Substitutions in a nanobody directed at a bacterial cytidylyltransferase

The target was 2-C-methyl-D-erythritol 4-phosphate cytidylyltransferase from Verrucomicrobiota.

Target sequence: MKTTAILLCAGSGNRMRGRVSDKILAEVQGRPVFAYSLEAFKATRKIHHYVVVYRDEPQREMLEEIFGGISKKPVSWVRGGEERQISVLNALEGTPEDTDTVLIHDCARPLVTVGALKSVLKAAEEDKSAVLAHRVVDTIKEVLDIHQIRQAKLTNLERSKLWAMETPQGFSFKLILGAYRKLLEENIQVTDDTAAVIHFDYPVTVVENFSPNPKITLPEDLALIEFLLEQRKAQTSQ

Starting nanobody, numbered sequentially rather than by an antibody scheme: DVQLQASGGGSVQAGGSLRLSCVASQNISDFDVVGWYRQVPGSQRERVALIFDDVTSYAGSVEGRFTISRDNAKNSIYLQMNNLKPEDSAVYYCRALGTGDYWGQGTQVTVSS

Folding the sequences together gives this model.
């Protein structure tokens, strides 16, 4: 089984509101956010190839230096697109053809655990489509008219059926590449990789994550990541 | 438009085998997904097996016992069902999904204990 890891680093960081120039390169406890994800993938000892999706050449140069200090595995560097969907497609097109399984991960999730990575990989190897997710805690409603939130008409949703999608997301390479190519041909937009296979009614195995795995989206999230790392260290010490 | 004709259902004792066939009126290679689904009265239709390109999927309850295949030259989709159990009793529907979403008329499978 040959596994390629696709590490997505190309996000614009617009929701950082200019307070952080590049959230993937921002340091937490003296290490770039990117390094945490890469170390977790390395620690699985299951990755044969890396595809790193970068935003621009200055970012790529920094990511190359960080990568070279951590891993000696083969790596391909792929420029991202205007949207996540195009960045993933570019990465899949640049993935070695002899790849059996891909793991697709947002590098803005530095707290992914080795155990979670291994569990998603195993599920993807067995079932060809798997996602890391957690159960929804808050009650969630659907706003019927997105343009009218005052006195809004709401629809109840059954919380026990709701899951929050995370990364990594794991797939048979042939499955996910075929799905993305056909979505492009049909001009269909998706927001995550499971949506690509769901469009074709392909089932997805949900792997429950019990560890915090937040995505850095707002500047405040860097402080959250630091706090969670400190808690993780305290637990490991005892 | 596209028509799918399912056949091969019937009655069989537990442990037996059946082979379902589904013949399409048009070129089956034009579809992204071909598959078999089943429904017990009063329940939702459930996925049994499908093929997306060359990638297959099986429901956990049938894995190792059922095999989906297709023959593009004959415009046909097959489901080989081995070691049948009473729980496998249902109406089985073939499906072809591409630019359109087409379903066969169904074929009854009844497995007696």
């Amino acid at each position: 089984m040959k596994t390629t890891a696709i590490l997505l680093c190309a996000g614009s960081g617009n929701r950082m509101r200019g307070r952080v120039s590049d959230k993937i390169l921002a340091e937490v406890q003296g290490r770039p956010v990117f390094a945490y994800s890469l170390e977790a993938f390395k620690a699985t000892r299951k990755i044969h190839h890396y595809v790193v999706v970068y935003r621009d050449e200055p970012q790529r140069e920094m990511l190359e230096e960080i990568f070279g200090g951590i891993s000696k595995k083969p790596v391909s560097w792929v420029r991202g697109g205007e949207e996540r969907q195009i960045s993933v497609l570019n990465a899949l097109e640049g993935t070695p053809e002899d790849t059996d399984t891909v793991l697709i991960h947002d590098c803005a999730r530095p707290l992914v655990t080795v155990g979670a990575l291994k569990s998603v990989l195993k599920a993807a190897e067995e079932d060809k489509s798997a996602v890391l997710a957690h159960r929804v805690v808050d009650t969630i409603k659907e706003v019927l008219d997105i343009h009218q939130i005052r006195q809004a008409k709401l629809t109840n949703l059954e919380r026990s059926k709701l899951w929050a999608m995370e990364t990594p997301q794991g797939f048979s390479f042939k499955l996910i590449l075929g799905a993305y190519r056909k979505l492009l041909e049909e001009n269909i937009q998706v927001t995550d990789d499971t949506a690509a296979v769901i469009h074709f009614d392909y089932p997805v195995t949900v792997v429950e994550n019990f560890s915090p795995n937040p995505k850095i989206t707002l500047p405040e999230d860097l402080a959250l990541i630091e706090f969670l790392l400190e808690q993780r260290k305290a637990q490991t010490s005892q | 438009d596209v028509q799918l004709q399912a056949s091969g259902g019937g009655s069989v004792q537990a442990g037996g085998s059946l082979r379902l066939s589904c013949v399409a009126s048009q070129n089956i290679s034009d579809f992204d997904v071909v598959g078999w689904y089943r429904q017990v009265p009063g329940s939702q239709r459930e996925r049994v097996a499908l093929i997306f390109d060359d990638v297959t999927s099986y429901a956990g309850s049938v894995e190792g016992r059922f095999t989906i295949s297709r023959d593009n030259a004959k415009n046909s989709i097959y489901l080989q069902m081995n070691n049948l159990k009473p729980e496998d009793s249902a109406v089985y529907y073939c499906r072809a999904l591409g630019t359109g979403d087409y379903w066969g008329q169904g074929t009854q499978v009844t497995v007696s204990s």

All structures and effects on binding described here came from prediction, not from experiment.

The first step made the binder substitutions Asp32→Tyr in CDR1 and Leu50→Ile and Phe52→Gly in CDR2. It came out behind the starting design, which remained the running best. Phe52 had rested against the target's Leu175, Gly178, Ala179, Lys182 and Phe200, whereas glycine offered only a backbone hydrogen bond to Tyr202. Tyr32 gave up a salt bridge to target Lys182 but covered much of the vacated surface, perhaps partly replacing the lost ring. Ile50 kept leucine's contact with target Tyr202.

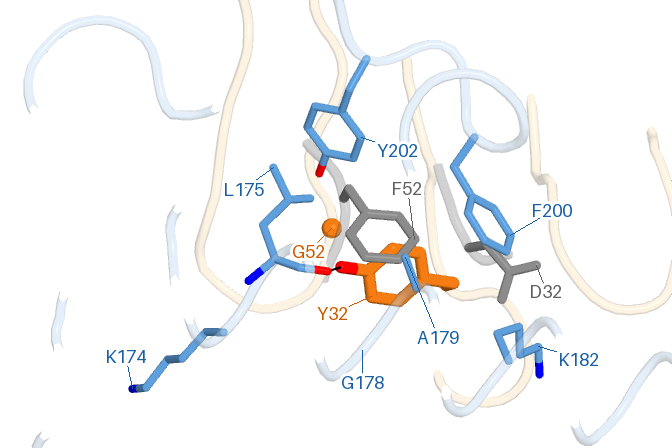
Asp32→Tyr and Phe52→Gly near target Leu175, Lys182 and Phe200, with old side chains in gray, new ones in orange and target residues in blue. Each close-up shows one of several predicted models, with close polar atoms joined by dashes; the discussion ignores those that don't recur across predictions.

Phe52→Tyr was next combined with Arg95→Asn and Leu97→Ile in CDR3, and the calculation strongly disfavored the result. The variant could not be placed reliably, so its contacts were unknown. A hydroxyl may have been unwelcome on the largely nonpolar surface beneath Phe52, but the step also removed the arginine that had paired with target Asp201.

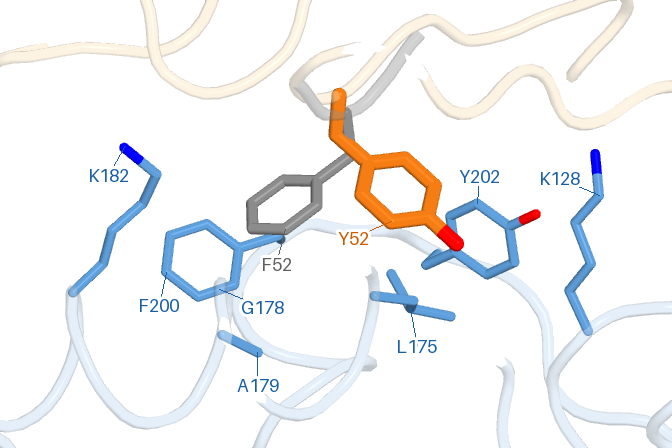
Phe52→Tyr laid onto the earlier pose, near target Leu175, Ala179 and Phe200.

With Asp32→Glu, Leu50→Ile and Phe52→Glu, the design came out far behind in the prediction, and no dependable binding geometry emerged. The first two substitutions were chemically mild. The likelier cause was Glu52, since a carboxylate is costly to withdraw from water onto a surface suited to a phenyl ring.

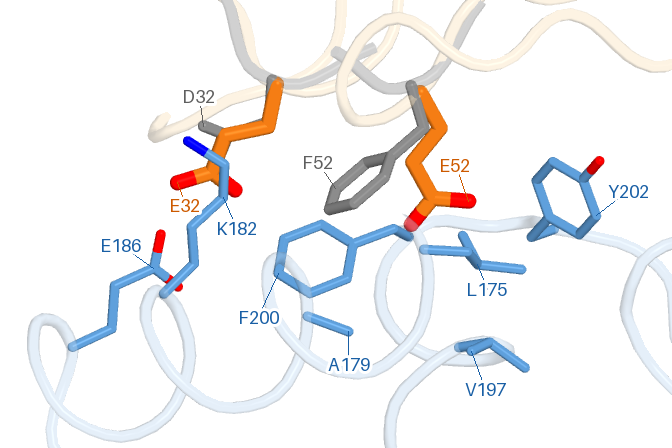
Phe52→Glu and Asp32→Glu overlaid on the earlier pose, beside target Lys182, Glu186 and Phe200.

The pair Asp32→Met and Asp53→Trp was disfavored by the calculation. Both aspartates had formed salt bridges with target Lys182. Met32 instead lay against the target's Gly178, Lys182 and Phe200, and Trp53, in CDR2, against Gly178. Binder Asp54 gained a salt bridge to target Lys174, while binder Thr56 lost its backbone hydrogen bond to Lys128. The new contacts apparently did not repay the polar ones given up.

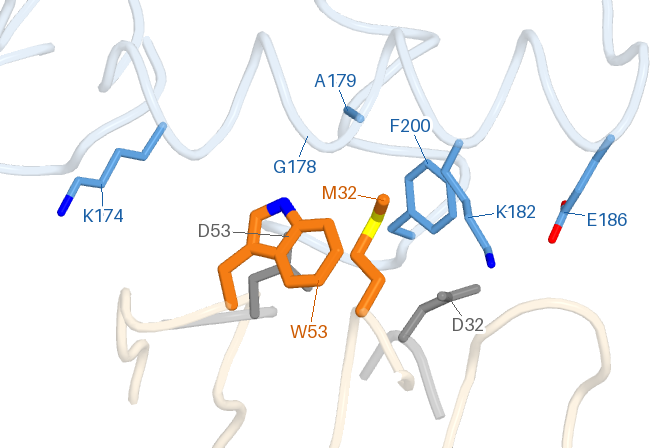
Asp32→Met and Asp53→Trp with target Gly178, Lys182 and Phe200.

Asp32→Val with Phe52→Lys fell far behind the running best, still the starting design. The prediction settled on no clear arrangement. The step removed an acidic partner of target Lys182 and put a positive charge where the ring had touched that same lysine, so repulsion may have compounded the loss of packing.

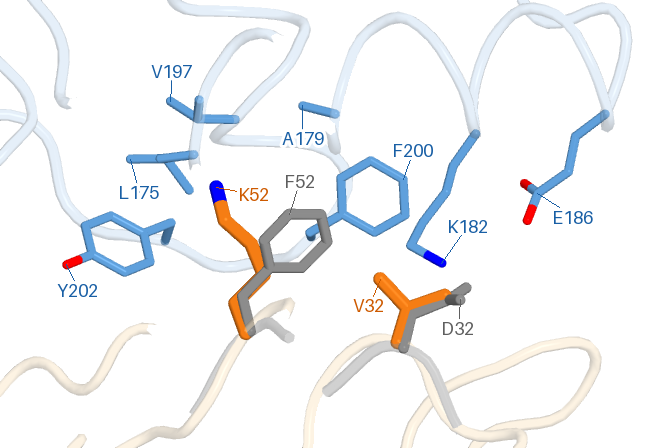
Phe52→Lys and Asp32→Val laid onto the earlier pose, near target Leu175, Lys182 and Phe200.

The adjacent CDR2 substitutions Thr56→Ile and Ser57→Asn were favored by the calculation, and both were carried forward in a new running best. Asn57 lay against target Tyr202 and Pro203, as serine had. Residue 56 kept its backbone hydrogen bond to target Lys128 but lost the one to Tyr202, and binder Asp54 gained a salt bridge with target Lys174. The loop may have settled more comfortably, though the contacts did not clearly explain the gain.

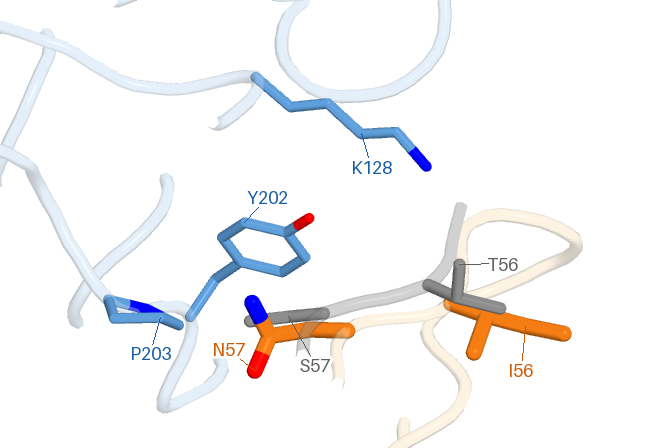
Ser57→Asn and Thr56→Ile with target Lys128, Tyr202 and Pro203.

On this background, Phe52→Val and Asp54→Gly came out far behind, leaving no trustworthy model of the complex. Valine was nonpolar but probably too short to span the surface that phenylalanine had covered. Glycine removed the charge paired with target Lys174 and may also have loosened CDR2.

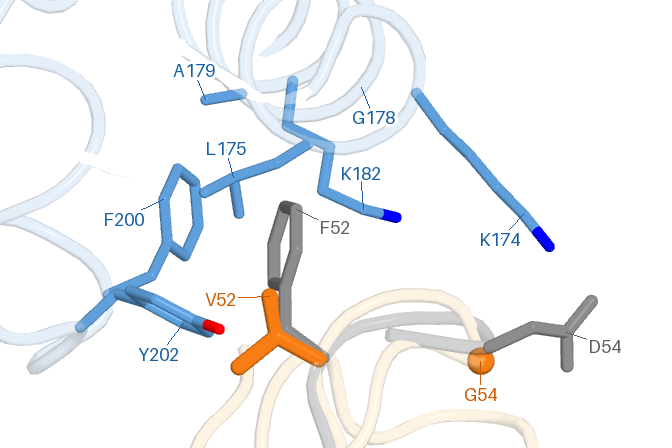
Phe52→Val and Asp54→Gly overlaid on the earlier pose, near target Lys174, Leu175 and Phe200.

Another step joined Asp53→Tyr, Asn57→His and Arg95→Gln. The calculation heavily disfavored it and left the binder's placement uncertain. The side chains that had formed salt bridges to target Lys182 and Asp201 were neutralized together, and the residue facing Tyr202 and Pro203 grew larger. The damage could not be assigned to any one change.

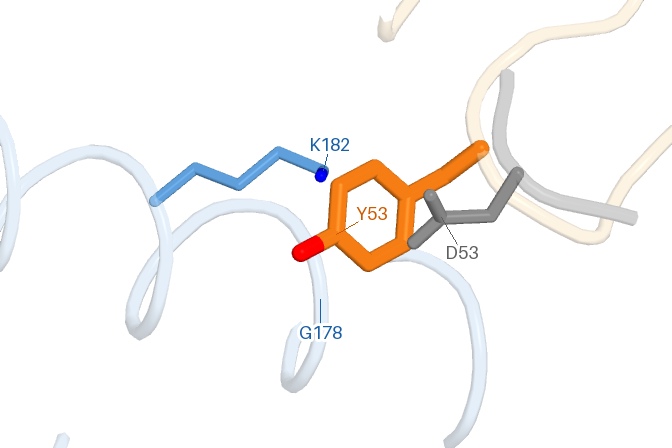
Asp53→Tyr laid onto the earlier pose, beside target Gly178 and Lys182.

Phe52→Leu together with Asn57→Leu finished far behind in the prediction, again without a reliable geometry. Leucine preserved the hydrophobic character of position 52 but not its flat face, which suggested that shape mattered against target Leu175, Ala179 and Phe200. Losing the amide beside target Tyr202 and Pro203 could equally have contributed.

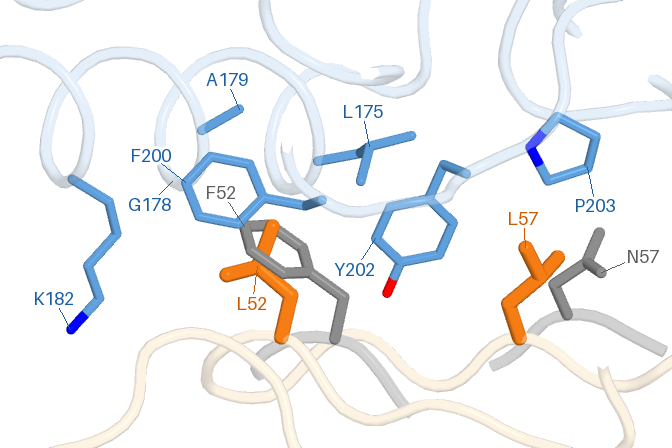
Phe52→Leu and Asn57→Leu with target Leu175, Phe200, Tyr202 and Pro203.

When Asn57→Tyr was paired with Leu97→Ile, the variant was disfavored. Tyr57 still met target Tyr202 and Pro203, and Ile97, like leucine, only grazed the region around Phe200. The binder's framework residue Arg47 gained a salt bridge and a hydrogen bond to target Asp201, but its Leu50 lost contact with Tyr202. The larger ring at position 57 may have disturbed that packing.

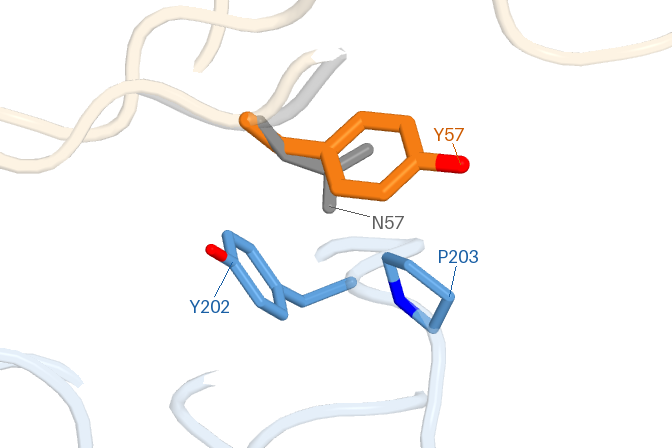
Asn57→Tyr beside target Tyr202 and Pro203.

Val33→Pro in CDR1 and Asp53→Ala in CDR2 came out ahead, and both joined the running best. Proline took over valine's contact with target Phe200, Ala53 lightly brushed the helix bearing Gly178, and the backbone of binder Ile56 gained a hydrogen bond to target Tyr202. The salt bridges from binder Asp53 and Asp32 to target Lys182 both disappeared, so neither was indispensable. Asp32 also ceased to sit near the like-charged target Glu186. Relief of that repulsion, or a loop stiffened by proline, may have helped.

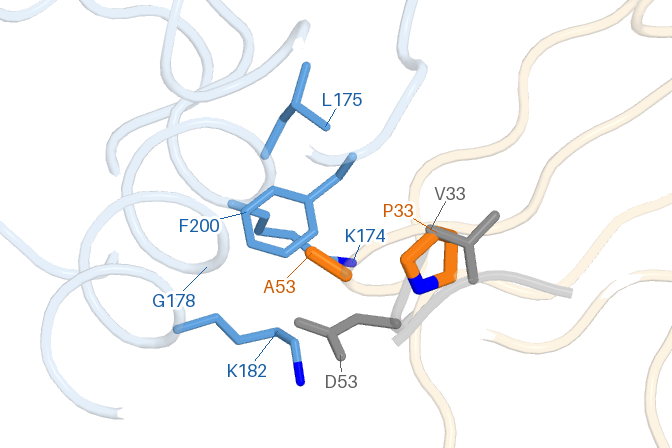
Asp53→Ala and Val33→Pro with target Gly178, Lys182 and Phe200.

Pro33→Ala and the CDR3 substitution Gly98→Gln were then tried, and were strongly disfavored. Ala33 lost the contact with target Phe200, while Gln98 only skimmed Lys182 and Glu186. Binder Asp32 returned to its salt bridge with target Lys182 and its uneasy position near Glu186. This reversal fitted the idea that proline both supplied packing and set the course of CDR1.

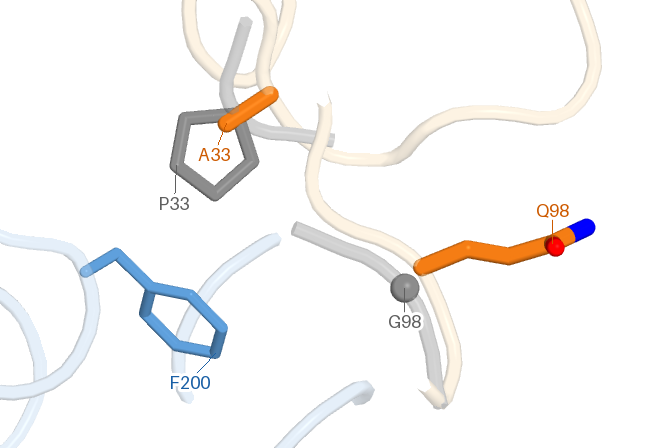
Gly98→Gln and Pro33→Ala with target Phe200.

Ile56→Leu and Gly98→Leu came out about level with the running best and were not retained. Residue 56 bonded to target Tyr202 through its backbone, which either side chain allowed. Leu98 made only glancing contact with target Lys182 and Glu186, charged residues that presumably offered little to a hydrocarbon.

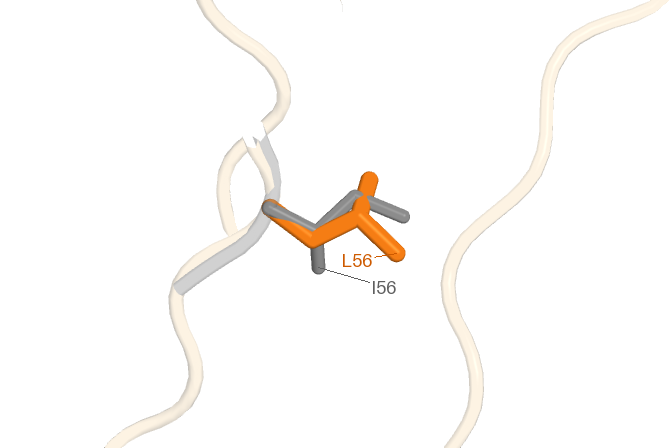
Ile56→Leu, with no target residue near enough to be drawn.

The combination of Leu50→Phe and Asn57→Ile landed far behind, and the complex could not be modelled with confidence. Both original residues had leaned on target Tyr202. A bulky ring and a β-branched side chain arriving together may have crowded that tyrosine.

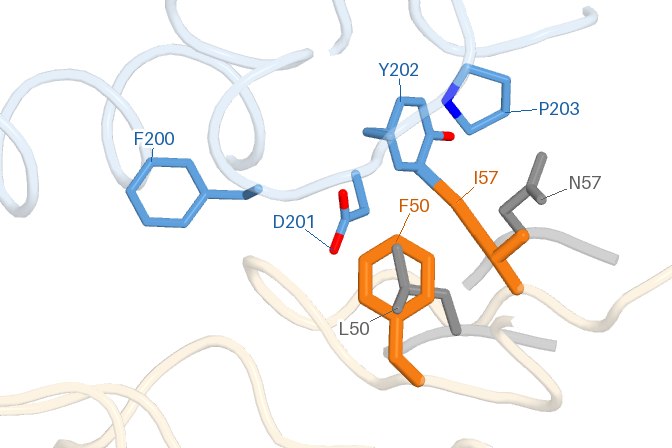
Leu50→Phe and Asn57→Ile with target Phe200, Asp201, Tyr202 and Pro203.

Asp30→Arg in CDR1 was introduced with Arg95→His and Leu97→Arg in CDR3. The calculation favored the set, and all three entered the running best. Leu97 had by then rested on target Phe200 alone. Arg97 lay along both Phe200 and Lys182, formed a salt bridge with Glu186 and hydrogen-bonded to His199, using its aliphatic stem as well as its charged tip. His95 gave up the salt bridge to target Asp201, and position 30 had no lasting contact before or after. Arg97 was therefore the most plausible source of the gain, although it was not tested alone.

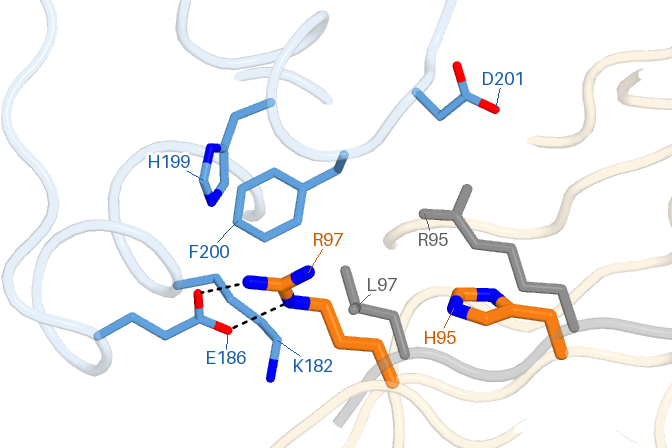
Leu97→Arg and Arg95→His with target Lys182, Glu186, His199, Phe200 and Asp201.

Leu50→Val with Arg97→Lys came out far behind in the prediction. Lysine kept the positive charge and the contact with target Phe200 but lost those with Lys182, Glu186 and His199, probably for want of the reach and multiple donors of a guanidinium group. The shorter Val50 no longer reached target Tyr202 and merely brushed Asp201. Two conservative substitutions had thus each stripped away part of the interface.

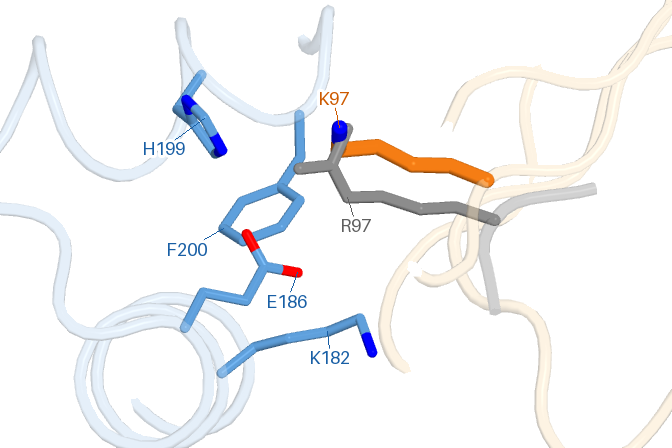
Arg97→Lys with target Lys182, Glu186, His199 and Phe200.

Leu50→Ile, Ile56→Val and Gly98→Leu were together neither favored nor disfavored, and the running best stood. Ile50 maintained the packing against target Tyr202, and Val56 kept the backbone hydrogen bond to it. Leu98 added a backbone hydrogen bond to target Lys182 without evident net benefit.

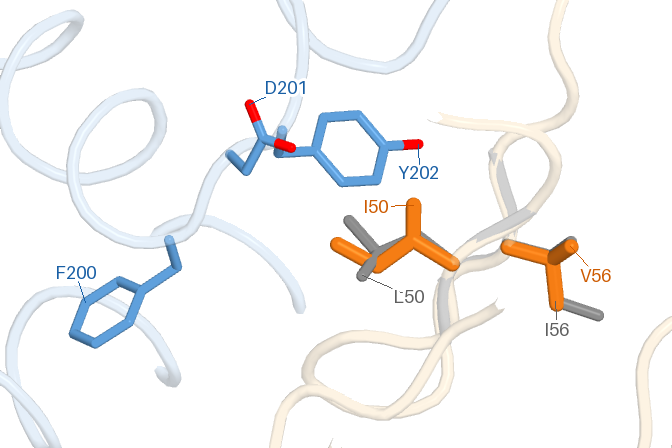
Leu50→Ile and Ile56→Val with target Phe200, Asp201 and Tyr202.

The best design overall carried Asp30→Arg, Val33→Pro, Asp53→Ala, Thr56→Ile, Ser57→Asn, Arg95→His and Leu97→Arg. It came out far ahead of the starting nanobody in the prediction, with a confidently modelled interface.

Final sequence: DVQLQASGGGSVQAGGSLRLSCVASQNISRFDPVGWYRQVPGSQRERVALIFADVINYAGSVEGRFTISRDNAKNSIYLQMNNLKPEDSAVYYCHARGTGDYWGQGTQVTVSS

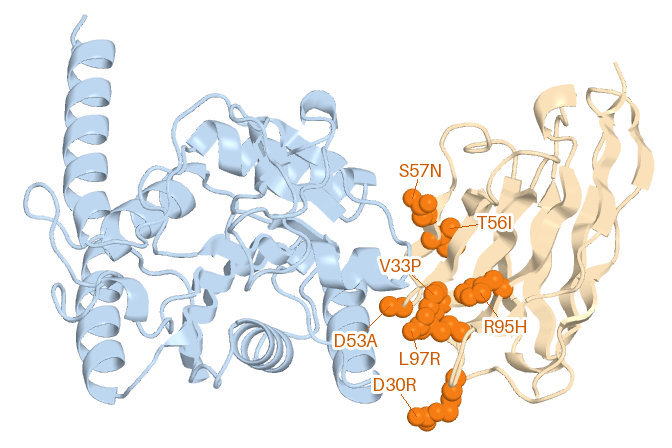
The whole final complex, with the target in pale blue, the binder in pale orange and the side chains that differ from the start as orange spheres.

Against this target, the predictions favored closely fitted packing around Leu175, Ala179, Phe200 and Tyr202. In the binder, this meant phenylalanine at 52, proline at 33 against Phe200, and leucine or isoleucine at 50 against Tyr202, supported by Val55 and a modest polar residue, asparagine, at 57. They also favored arginine at 97, able to cross the target's Phe200 and engage Glu186 and His199. From the binder's framework, Tyr37 hydrogen-bonded to target Asp201 and Arg47 rested on Pro203. Position 56 acted through its backbone and accepted isoleucine, leucine or valine, while the original salt bridges from positions 32, 53 and 95 were dispensable in suitable combinations.

The predictions disfavored every variant that replaced the binder's Phe52, along with those carrying valine or phenylalanine at 50, alanine at 33, lysine or isoleucine at 97, or an aromatic or bulky hydrophobic residue at 53 or 57. Because the substitutions always came in groups, each of these preferences remained an inference about the individual position.